Binder design log: antibody Fv against a MerR-like DNA binding protein from Bacteroidota

Target, numbered from the first residue shown: MTTFNKLYYSISEVANHFDEEVSAIRYWEKRFSILKPKKNKRGVRLFTAKDMENIEIIHYLIRVKKLTVEGAIKELELHGEKTEHKIEVLRKLKDIHSLLEKIKNKL

Starting antibody, heavy chain (HC) then light chain (LC), each numbered sequentially as shown: VH: EVQLLESGGGLVQPGGSLRLSCAASGFTLIGDFMGWVRQAPGKGLEWVSSIGGLLDYTYYADSVKGRFTISRDNSKNTLYLQMNSLRAEDTAVYYCAKLYESEDGKYTFYWGQGTLVTVSS VL: DIQMTQSPSSLSASVGDRVTITCRASQYIDDFLNWYQQKPGKAPKLLIYSADSLQSGVPSRFSGSGSGTDFTLTISSLQPEDFATYYCQQDDYPPLTFGQGTKVEIK

Predicted structure:
Amino acid sequence: MTTFNKLYYSISEVANHFDEEVSAIRYWEKRFSILKPKKNKRGVRLFTAKDMENIEIIHYLIRVKKLTVEGAIKELELHGEKTEHKIEVLRKLKDIHSLLEKIKNKL
Amino acid sequence: EVQLLESGGGLVQPGGSLRLSCAASGFTLIGDFMGWVRQAPGKGLEWVSSIGGLLDYTYYADSVKGRFTISRDNSKNTLYLQMNSLRAEDTAVYYCAKLYESEDGKYTFYWGQGTLVTVSS
Amino acid sequence: DIQMTQSPSSLSASVGDRVTITCRASQYIDDFLNWYQQKPGKAPKLLIYSADSLQSGVPSRFSGSGSGTDFTLTISSLQPEDFATYYCQQDDYPPLTFGQGTKVEIK
Repeated sequence: MTTFNKLYYSISEVANHFDEEVSAIRYWEKRFSILKPKKNKRGVRLFTAKDMENIEIIHYLIRVKKLTVEGAIKELELHGEKTEHKIEVLRKLKDIHSLLEKIKNKL
Repeated sequence: EVQLLESGGGLVQPGGSLRLSCAASGFTLIGDFMGWVRQAPGKGLEWVSSIGGLLDYTYYADSVKGRFTISRDNSKNTLYLQMNSLRAEDTAVYYCAKLYESEDGKYTFYWGQGTLVTVSS
Repeated sequence: DIQMTQSPSSLSASVGDRVTITCRASQYIDDFLNWYQQKPGKAPKLLIYSADSLQSGVPSRFSGSGSGTDFTLTISSLQPEDFATYYCQQDDYPPLTFGQGTKVEIK
């Protein structure tokens, strides 16, 4: 079960959570308009629960649906930026994660 | 202008229930970090619950787990705190607080005016 | 939970005095530290965020310093409207704990 109950996450925590390199997270920040984490006064990125949810959607489009970055951007422009659609996708991903955890624990 | 207005406080006997409301104006609540902070008479401040993200990830202080439930209704732009099995030590002013994430990268918390809950026989 | 310890718990001062209040965290919280002012019957008002950043509309006589575990709020020249209780609060990890407060009174 994914839970994003911290106020902020560091980029290292984000990368570790999604099993991605820090450089991939930075690249997604550059390319995806929905991913705009705030920075503290020292320039350190602070990811909120909303940012983690946006990254989960991006991660799904690129790593699970196998879209190119350009294809993922287009998909978000057509459908994925609406709040209702984001919630629907996130609920499906939460259910998939829950099912995979149950399968893993039985092995 | 962002405003938060709490309501639903009052006098209740131990073991009773109350539901607090926090109506927001000037912005929508969807996905934003919000919570409830309480202050017992003559005491300091304590976060008792928070909610954040589009999927409503919650936190509860140990003193209220299993008794209090935070929720929000996006159609009414309102945050709630359902308080059950109230105890004398729950007597406090309850503030609603919300993280504001400005477009220029600054963070601040907005606070409501508070609503008093008194738990007494 | 992250414990926040303020010193002193109260102080008496005259208008024009320099006032210093300290706050210590039980673990490293980087600069995720806020200072609030609270007057009787009122909600807390944010003065300083991110340890040393002045909130909009707050007079420049207020300043904050510190990082890691040790933090300081300074009022360079106390004014009549500054007699209040001051709280530090960490926002690094839930619960977002407060110090016990410092009451500043007129001498």

Everything below, structures and outcomes alike, was computed with a structural model; the effects are likely, but none has been verified by measurement.

1. The first mutant carried two edits to the starting design: HC glycine 52 to isoleucine, in CDR-H2, and LC proline 94 to valine, in CDR-L3. Gly52 had only light contact with target Ala49, while Pro94 rested on target Lys6. Binding by the Gly52Ile/Pro94Val variant was predicted to surpass that of the starting design, so both edits were carried forward. Ile52 now covered target Phe4 and Ala49, and Val94 paired backbone to backbone with target Asn5. The added nonpolar surface at HC 52 probably suited Phe4 and Ala49, though the two edits were not separated.

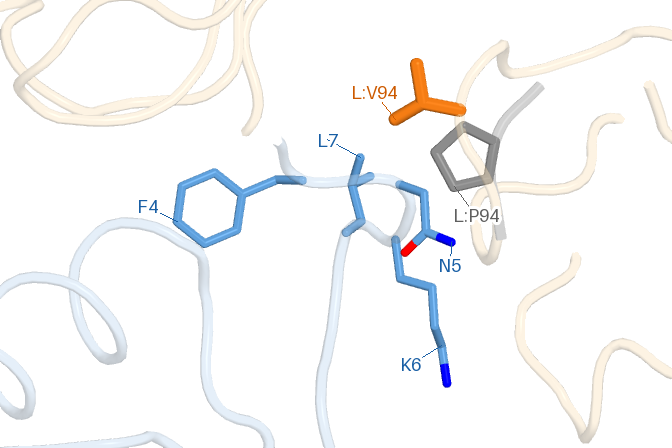
LC proline 94 to valine, with target Phe4, Asn5, Lys6 and Leu7 drawn; the old side chain is gray, the new one orange and the target blue. Throughout, dashed lines are the polar contacts of just the one model drawn; the text goes by what most predictions agree on, which may be fewer bonds.

2. The next mutant enlarged two CDR-H2 side chains: HC isoleucine 52 to phenylalanine and HC leucine 55 to tryptophan. Ile52 lay against target Phe4 and Ala49. Leu55 sat against Ile87, Leu90 and Lys94, and its backbone hydrogen-bonded to Glu53. Together the edits were predicted to make binding much weaker, and the current lead was kept. Phe52 held the same two neighbors, but Trp55 lost the backbone bond and shifted toward Glu53, Glu88 and Arg91. The larger side chains were possibly too bulky for this surface.

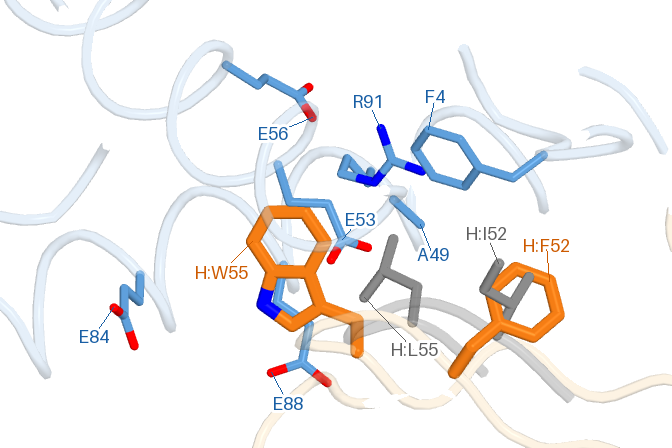
HC isoleucine 52 to phenylalanine and HC leucine 55 to tryptophan, near target Phe4, Ala49, Glu53 and Arg91.

3. This mutant paired HC aspartate 32 to lysine, in CDR-H1, with HC leucine 99 to threonine, in CDR-H3. Asp32 formed a salt bridge with target Lys50, and Leu99 lay against target Tyr8. The Asp32Lys/Leu99Thr change seemed, in the model, to hurt badly, and neither edit was kept. Both new residues were left without a steady target contact. Lysine at HC 32 would be expected to repel Lys50, and the smaller, more polar threonine offered Tyr8 less nonpolar surface.

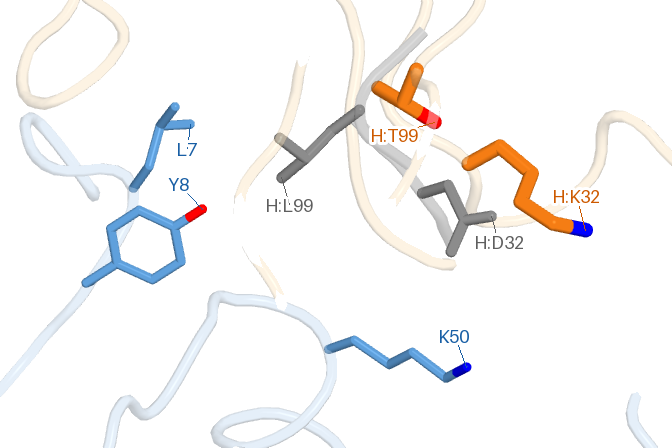
HC leucine 99 to threonine and HC aspartate 32 to lysine, with target Leu7, Tyr8 and Lys50.

4. Here the edits were HC glycine 105 to tyrosine, in CDR-H3, and LC aspartate 91 to phenylalanine, in CDR-L3. Gly105 just brushed target Lys38 and Lys39, and Asp91 had slight contact with Leu7 and Tyr8. Binding by this variant was predicted to resemble that of the current lead, which therefore stayed in place. Tyr105 spread over Lys39, Asn40 and Lys41, and Phe91 covered Leu7 and Tyr8. Nearby, however, HC Glu101 gave up its salt bridge with Lys38, which may have offset the new contacts.

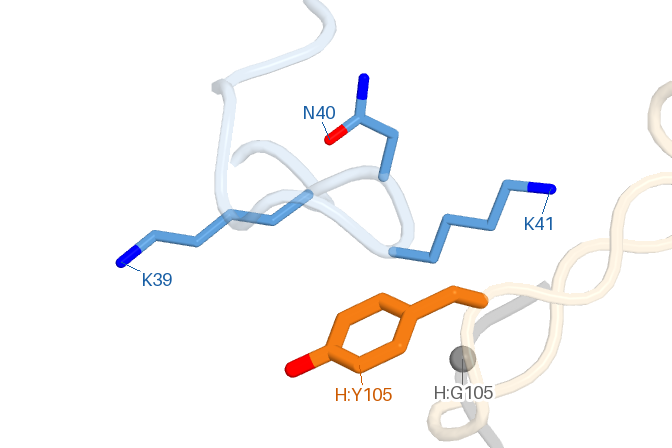
HC glycine 105 to tyrosine, with the old binder laid onto the new pose and target Lys39, Asn40 and Lys41 drawn.

5. Two light-chain residues changed in this mutant: LC aspartate 52 to tyrosine, in CDR-L2, and LC aspartate 91 to leucine. Asp52 formed a salt bridge with target Lys41; Asp91 lightly touched Leu7 and Tyr8. The pair was predicted to make binding weaker, and the current lead stood. Leu91 settled on Leu7, but Tyr52 only grazed Arg42. Losing a negative charge beside the target's basic loop is a plausible cause, especially as phenylalanine at LC 91 had been tolerated in mutant 4.

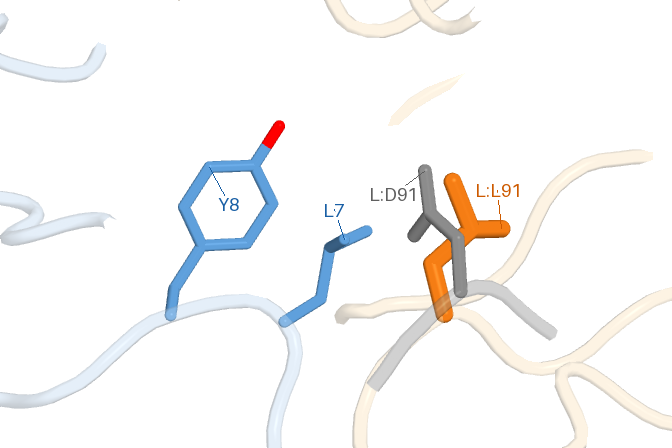
LC aspartate 91 to leucine, beside target Leu7 and Tyr8.

6. The edits were HC tyrosine 57 to arginine, in CDR-H2, and HC leucine 99 to isoleucine. Tyr57 covered target Thr2, Thr3 and Phe4, and its side chain hydrogen-bonded to the backbone of Met1. Leu99 again lay on Tyr8. The Tyr57Arg/Leu99Ile change was predicted to hurt severely, so the lead did not move. Arg57 kept only faint contact with the target's first residues, and Ile99 little more with Tyr8. Arginine probably could not replace the aromatic surface of Tyr57.

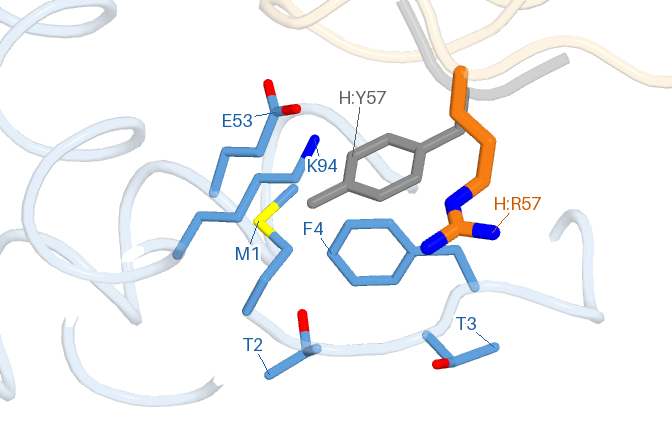
HC tyrosine 57 to arginine, among target Met1, Thr2, Thr3, Phe4 and Glu53.

7. This mutant also had HC tyrosine 57 to arginine, now with HC leucine 55 to valine. In the current lead, Tyr57 held Met1 through Phe4, and Leu55 covered Ile87, Leu90 and Lys94 while its backbone bonded to Glu53. Binding was predicted to trail that of the current lead by a wide margin, and both edits were dropped. Val55 kept the backbone bond and much of its packing. Arg57 even gained salt bridges with Glu53 and Glu56, yet these apparently did not make up for the lost contacts with Met1, Thr2 and Thr3.

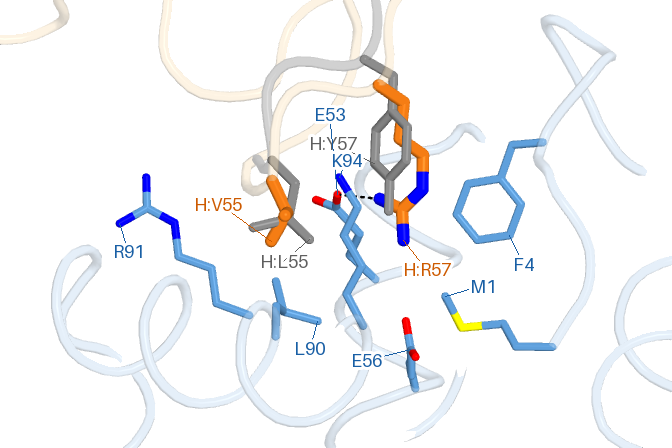
HC tyrosine 57 to arginine and HC leucine 55 to valine, near target Met1, Phe4, Glu53, Glu56 and Leu90.

8. The edits were HC phenylalanine 33 to glutamine, in CDR-H1, and HC phenylalanine 109 to leucine, in CDR-H3. Phe33 sat on target Leu7, and Phe109 scarcely reached the same residue. These edits were predicted to make binding far weaker, and the lead was unchanged. Gln33 still touched Leu7, while Leu109 had no steady contact; HC Leu99 also came away from Tyr8. A polar glutamine is likely a poor partner for a leucine, though the second edit may have contributed.

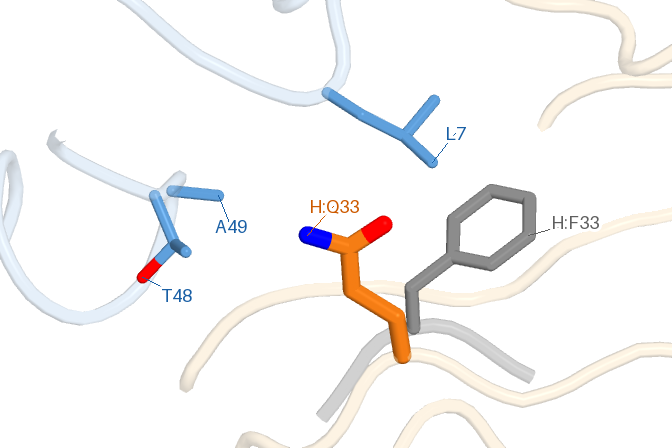
HC phenylalanine 33 to glutamine, with target Leu7, Thr48 and Ala49.

9. Here HC glycine 31 became arginine, in CDR-H1, and HC tyrosine 107 became threonine, in CDR-H3. Gly31 made slight contact with target Lys50, whereas Tyr107 covered Tyr8, Lys38 and Thr48. The Gly31Arg/Tyr107Thr change was predicted to do great harm, and the current lead remained. Arg31 lay against Lys50, the neighboring Asp32 lost its salt bridge to that lysine, and Thr107 kept only a trace of contact with Tyr8. Placing one positive charge beside another probably contributed.

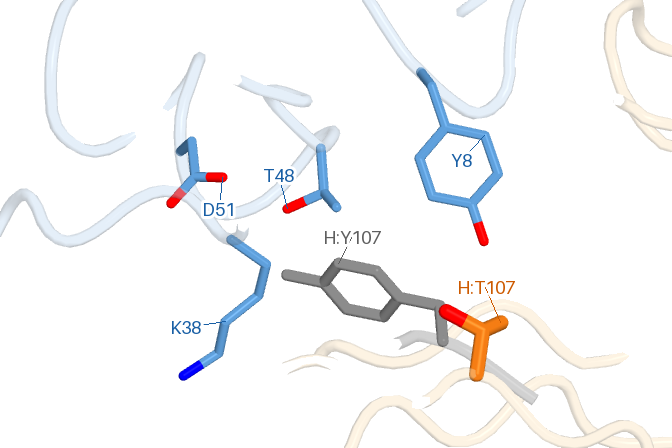
HC tyrosine 107 to threonine, with target Tyr8, Lys38, Thr48 and Asp51.

10. This mutant combined HC leucine 99 to phenylalanine with LC aspartate 92 to asparagine, in CDR-L3. Leu99 rested on target Tyr8, and Asp92 paired with Leu7 through the two backbones. Binding by this variant was predicted to fall far behind that of the current lead, so neither edit was adopted. Phe99 touched both Leu7 and Tyr8, and Asn92 kept its backbone bond. The direct contacts therefore do not account for so large a loss.

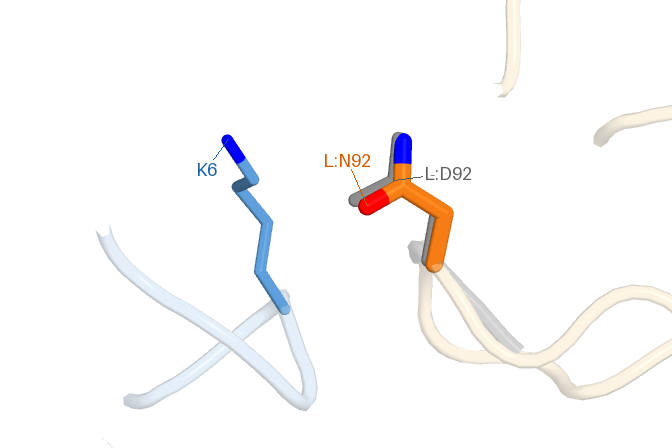
LC aspartate 92 to asparagine, with target Lys6.

11. HC tyrosine 107 to threonine was tried again, this time with HC isoleucine 30 to glycine, in CDR-H1. Ile30 lay on target Thr83 and made a backbone hydrogen bond to Lys50; Tyr107 covered Tyr8, Lys38 and Thr48. Together they were predicted to make binding weaker, though not drastically, and the lead was retained. Gly30 had no steady contact, and Thr107 kept a hydrogen bond to Tyr8. Both edits removed nonpolar surface, a likely reason for the decline.

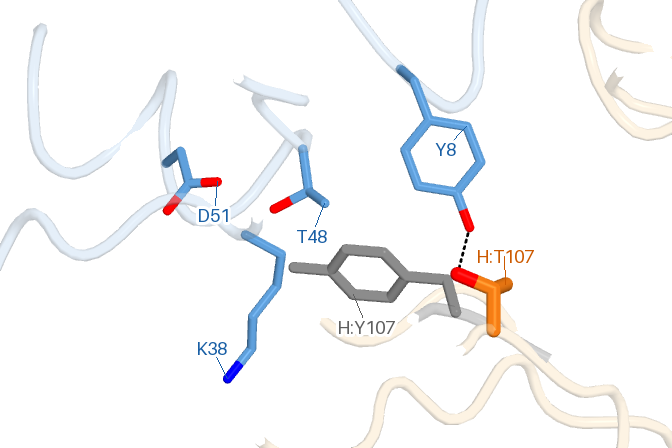
HC tyrosine 107 to threonine in the second pairing, with target Tyr8, Lys38, Thr48 and Asp51.

12. Two CDR-H1 edits came next: HC isoleucine 30 to valine and HC phenylalanine 33 to tryptophan. Ile30 held Thr83 and Lys50 as before, and Phe33 sat on Leu7. The Ile30Val/Phe33Trp change was predicted to do essentially nothing, so the current lead stayed. Val30 reproduced both contacts of Ile30, and Trp33 still covered Leu7. The swaps kept the nonpolar character at HC 30 and the aromatic one at HC 33, which probably explains the tolerance.

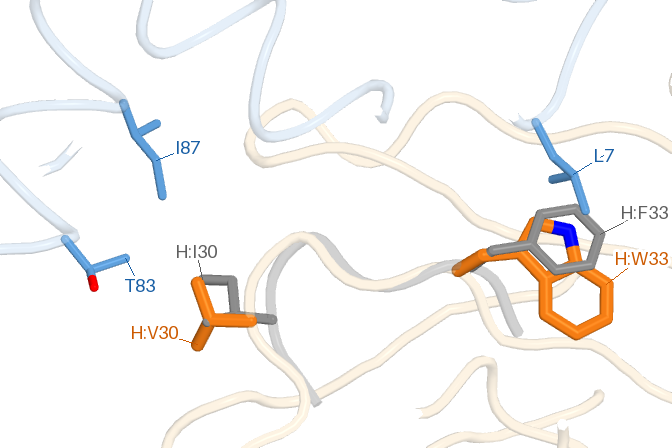
HC isoleucine 30 to valine and HC phenylalanine 33 to tryptophan, near target Leu7, Thr83 and Ile87.

13. The edits were HC lysine 106 to glutamate, in CDR-H3, and LC aspartate 92 to glutamate. Lys106 lay along target Lys41, and Asp92 paired with the Leu7 backbone. Binding by this variant was predicted to resemble that of the current lead, and neither edit was carried forward. Glu106 lost steady contact, while Glu92 kept the backbone bond and added a salt bridge with Lys6. That gain may have balanced the loss at HC 106.

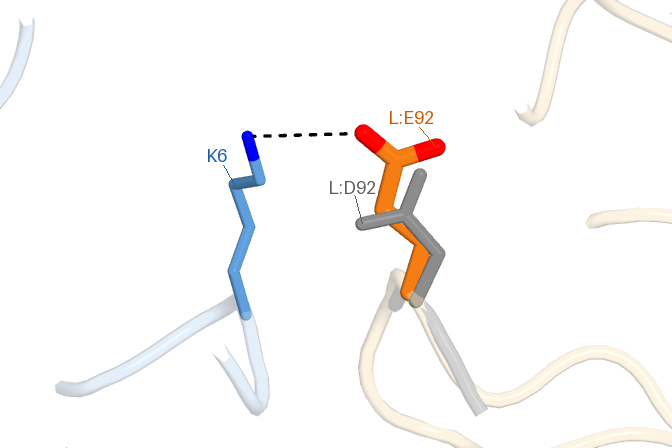
LC aspartate 92 to glutamate, beside target Lys6.

14. This mutant had HC aspartate 32 to asparagine and LC aspartate 92 to proline. Asp32 formed the salt bridge with target Lys50; Asp92 had its backbone bond with Leu7. The two edits were predicted to make binding much weaker, and the lead held. Asn32 made no steady contact, although Pro92 preserved the backbone bond. Asparagine is neutral and cannot form a salt bridge with Lys50, a probable part of the loss.

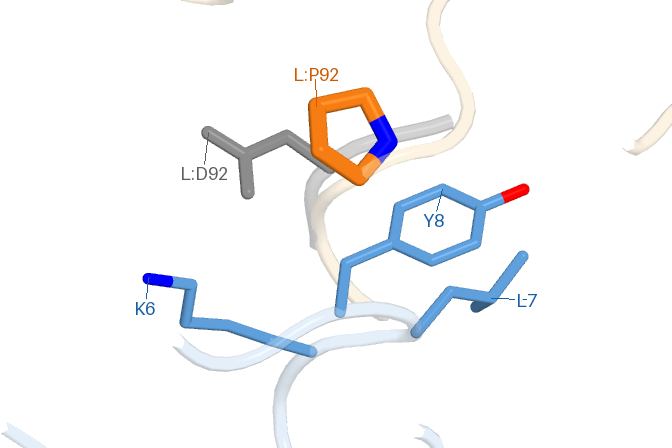
LC aspartate 92 to proline, with target Lys6, Leu7 and Tyr8.

15. The edits were HC leucine 54 to tyrosine, in CDR-H2, and HC aspartate 104 to glutamate, in CDR-H3. Leu54 covered target Lys50, Glu53, Lys86 and Leu90, with a backbone bond to Glu53; Asp104 had no steady contact. The Leu54Tyr/Asp104Glu change was predicted to help, and both edits entered the lead. Tyr54 kept all those contacts, reached Thr83 and hydrogen-bonded to Lys86. Its polar hydroxyl on an aromatic ring probably suited this mixed surface. Glu104 still touched nothing steadily, so its share is unclear.

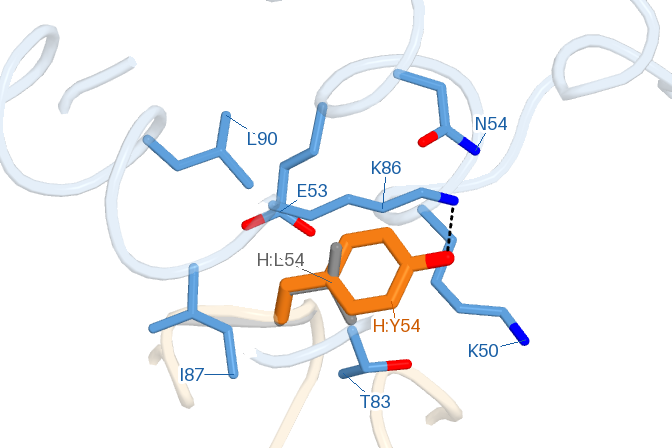
HC leucine 54 to tyrosine, among target Lys50, Glu53, Thr83, Lys86 and Leu90.

Mutant 15 was the overall best, predicted to bind better than the starting design. It combined HC Gly52Ile, HC Leu54Tyr, HC Asp104Glu and LC Pro94Val.

Final antibody, HC then LC: VH: EVQLLESGGGLVQPGGSLRLSCAASGFTLIGDFMGWVRQAPGKGLEWVSSIIGYLDYTYYADSVKGRFTISRDNSKNTLYLQMNSLRAEDTAVYYCAKLYESEEGKYTFYWGQGTLVTVSS VL: DIQMTQSPSSLSASVGDRVTITCRASQYIDDFLNWYQQKPGKAPKLLIYSADSLQSGVPSRFSGSGSGTDFTLTISSLQPEDFATYYCQQDDYVPLTFGQGTKVEIK

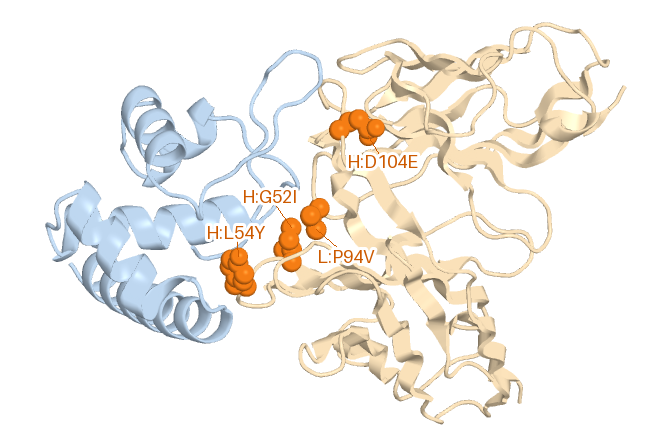
The whole final complex, with the target pale blue, the binder pale orange and the side chains that differ from the start shown as orange spheres.

What this target wants from a binder

The predictions favored a heavy chain that does most of the work. On the target's helices, they favored tyrosine at HC 54, a mid-sized nonpolar residue at HC 52 and leucine at HC 55. Tyrosine at HC 57 looked important for the target's first residues: arginine there appeared in two much weaker mutants with different partners. Aspartate at HC 32 suited Lys50, and both lysine and asparagine coincided with large losses.

Around target Leu7 and Tyr8, the predictions favored an aromatic residue at HC 33 and leucine at HC 99, where threonine, isoleucine and phenylalanine all appeared in much weaker mutants. Tyrosine at HC 107 also seemed worth keeping, as did isoleucine or valine at HC 30. Near the basic loop from Lys38 to Arg42, acidic residues made sensible partners, but the case for LC Asp52 rests on one paired trial. LC 92 accepted glutamate, while LC 91 accepted phenylalanine.

The predictions advised against positive charge near Lys50, polar replacements for buried nonpolar or aromatic contacts, and oversized residues at HC 52 and 55. Since every mutant carried two edits, these remain leanings rather than proven effects of single residues.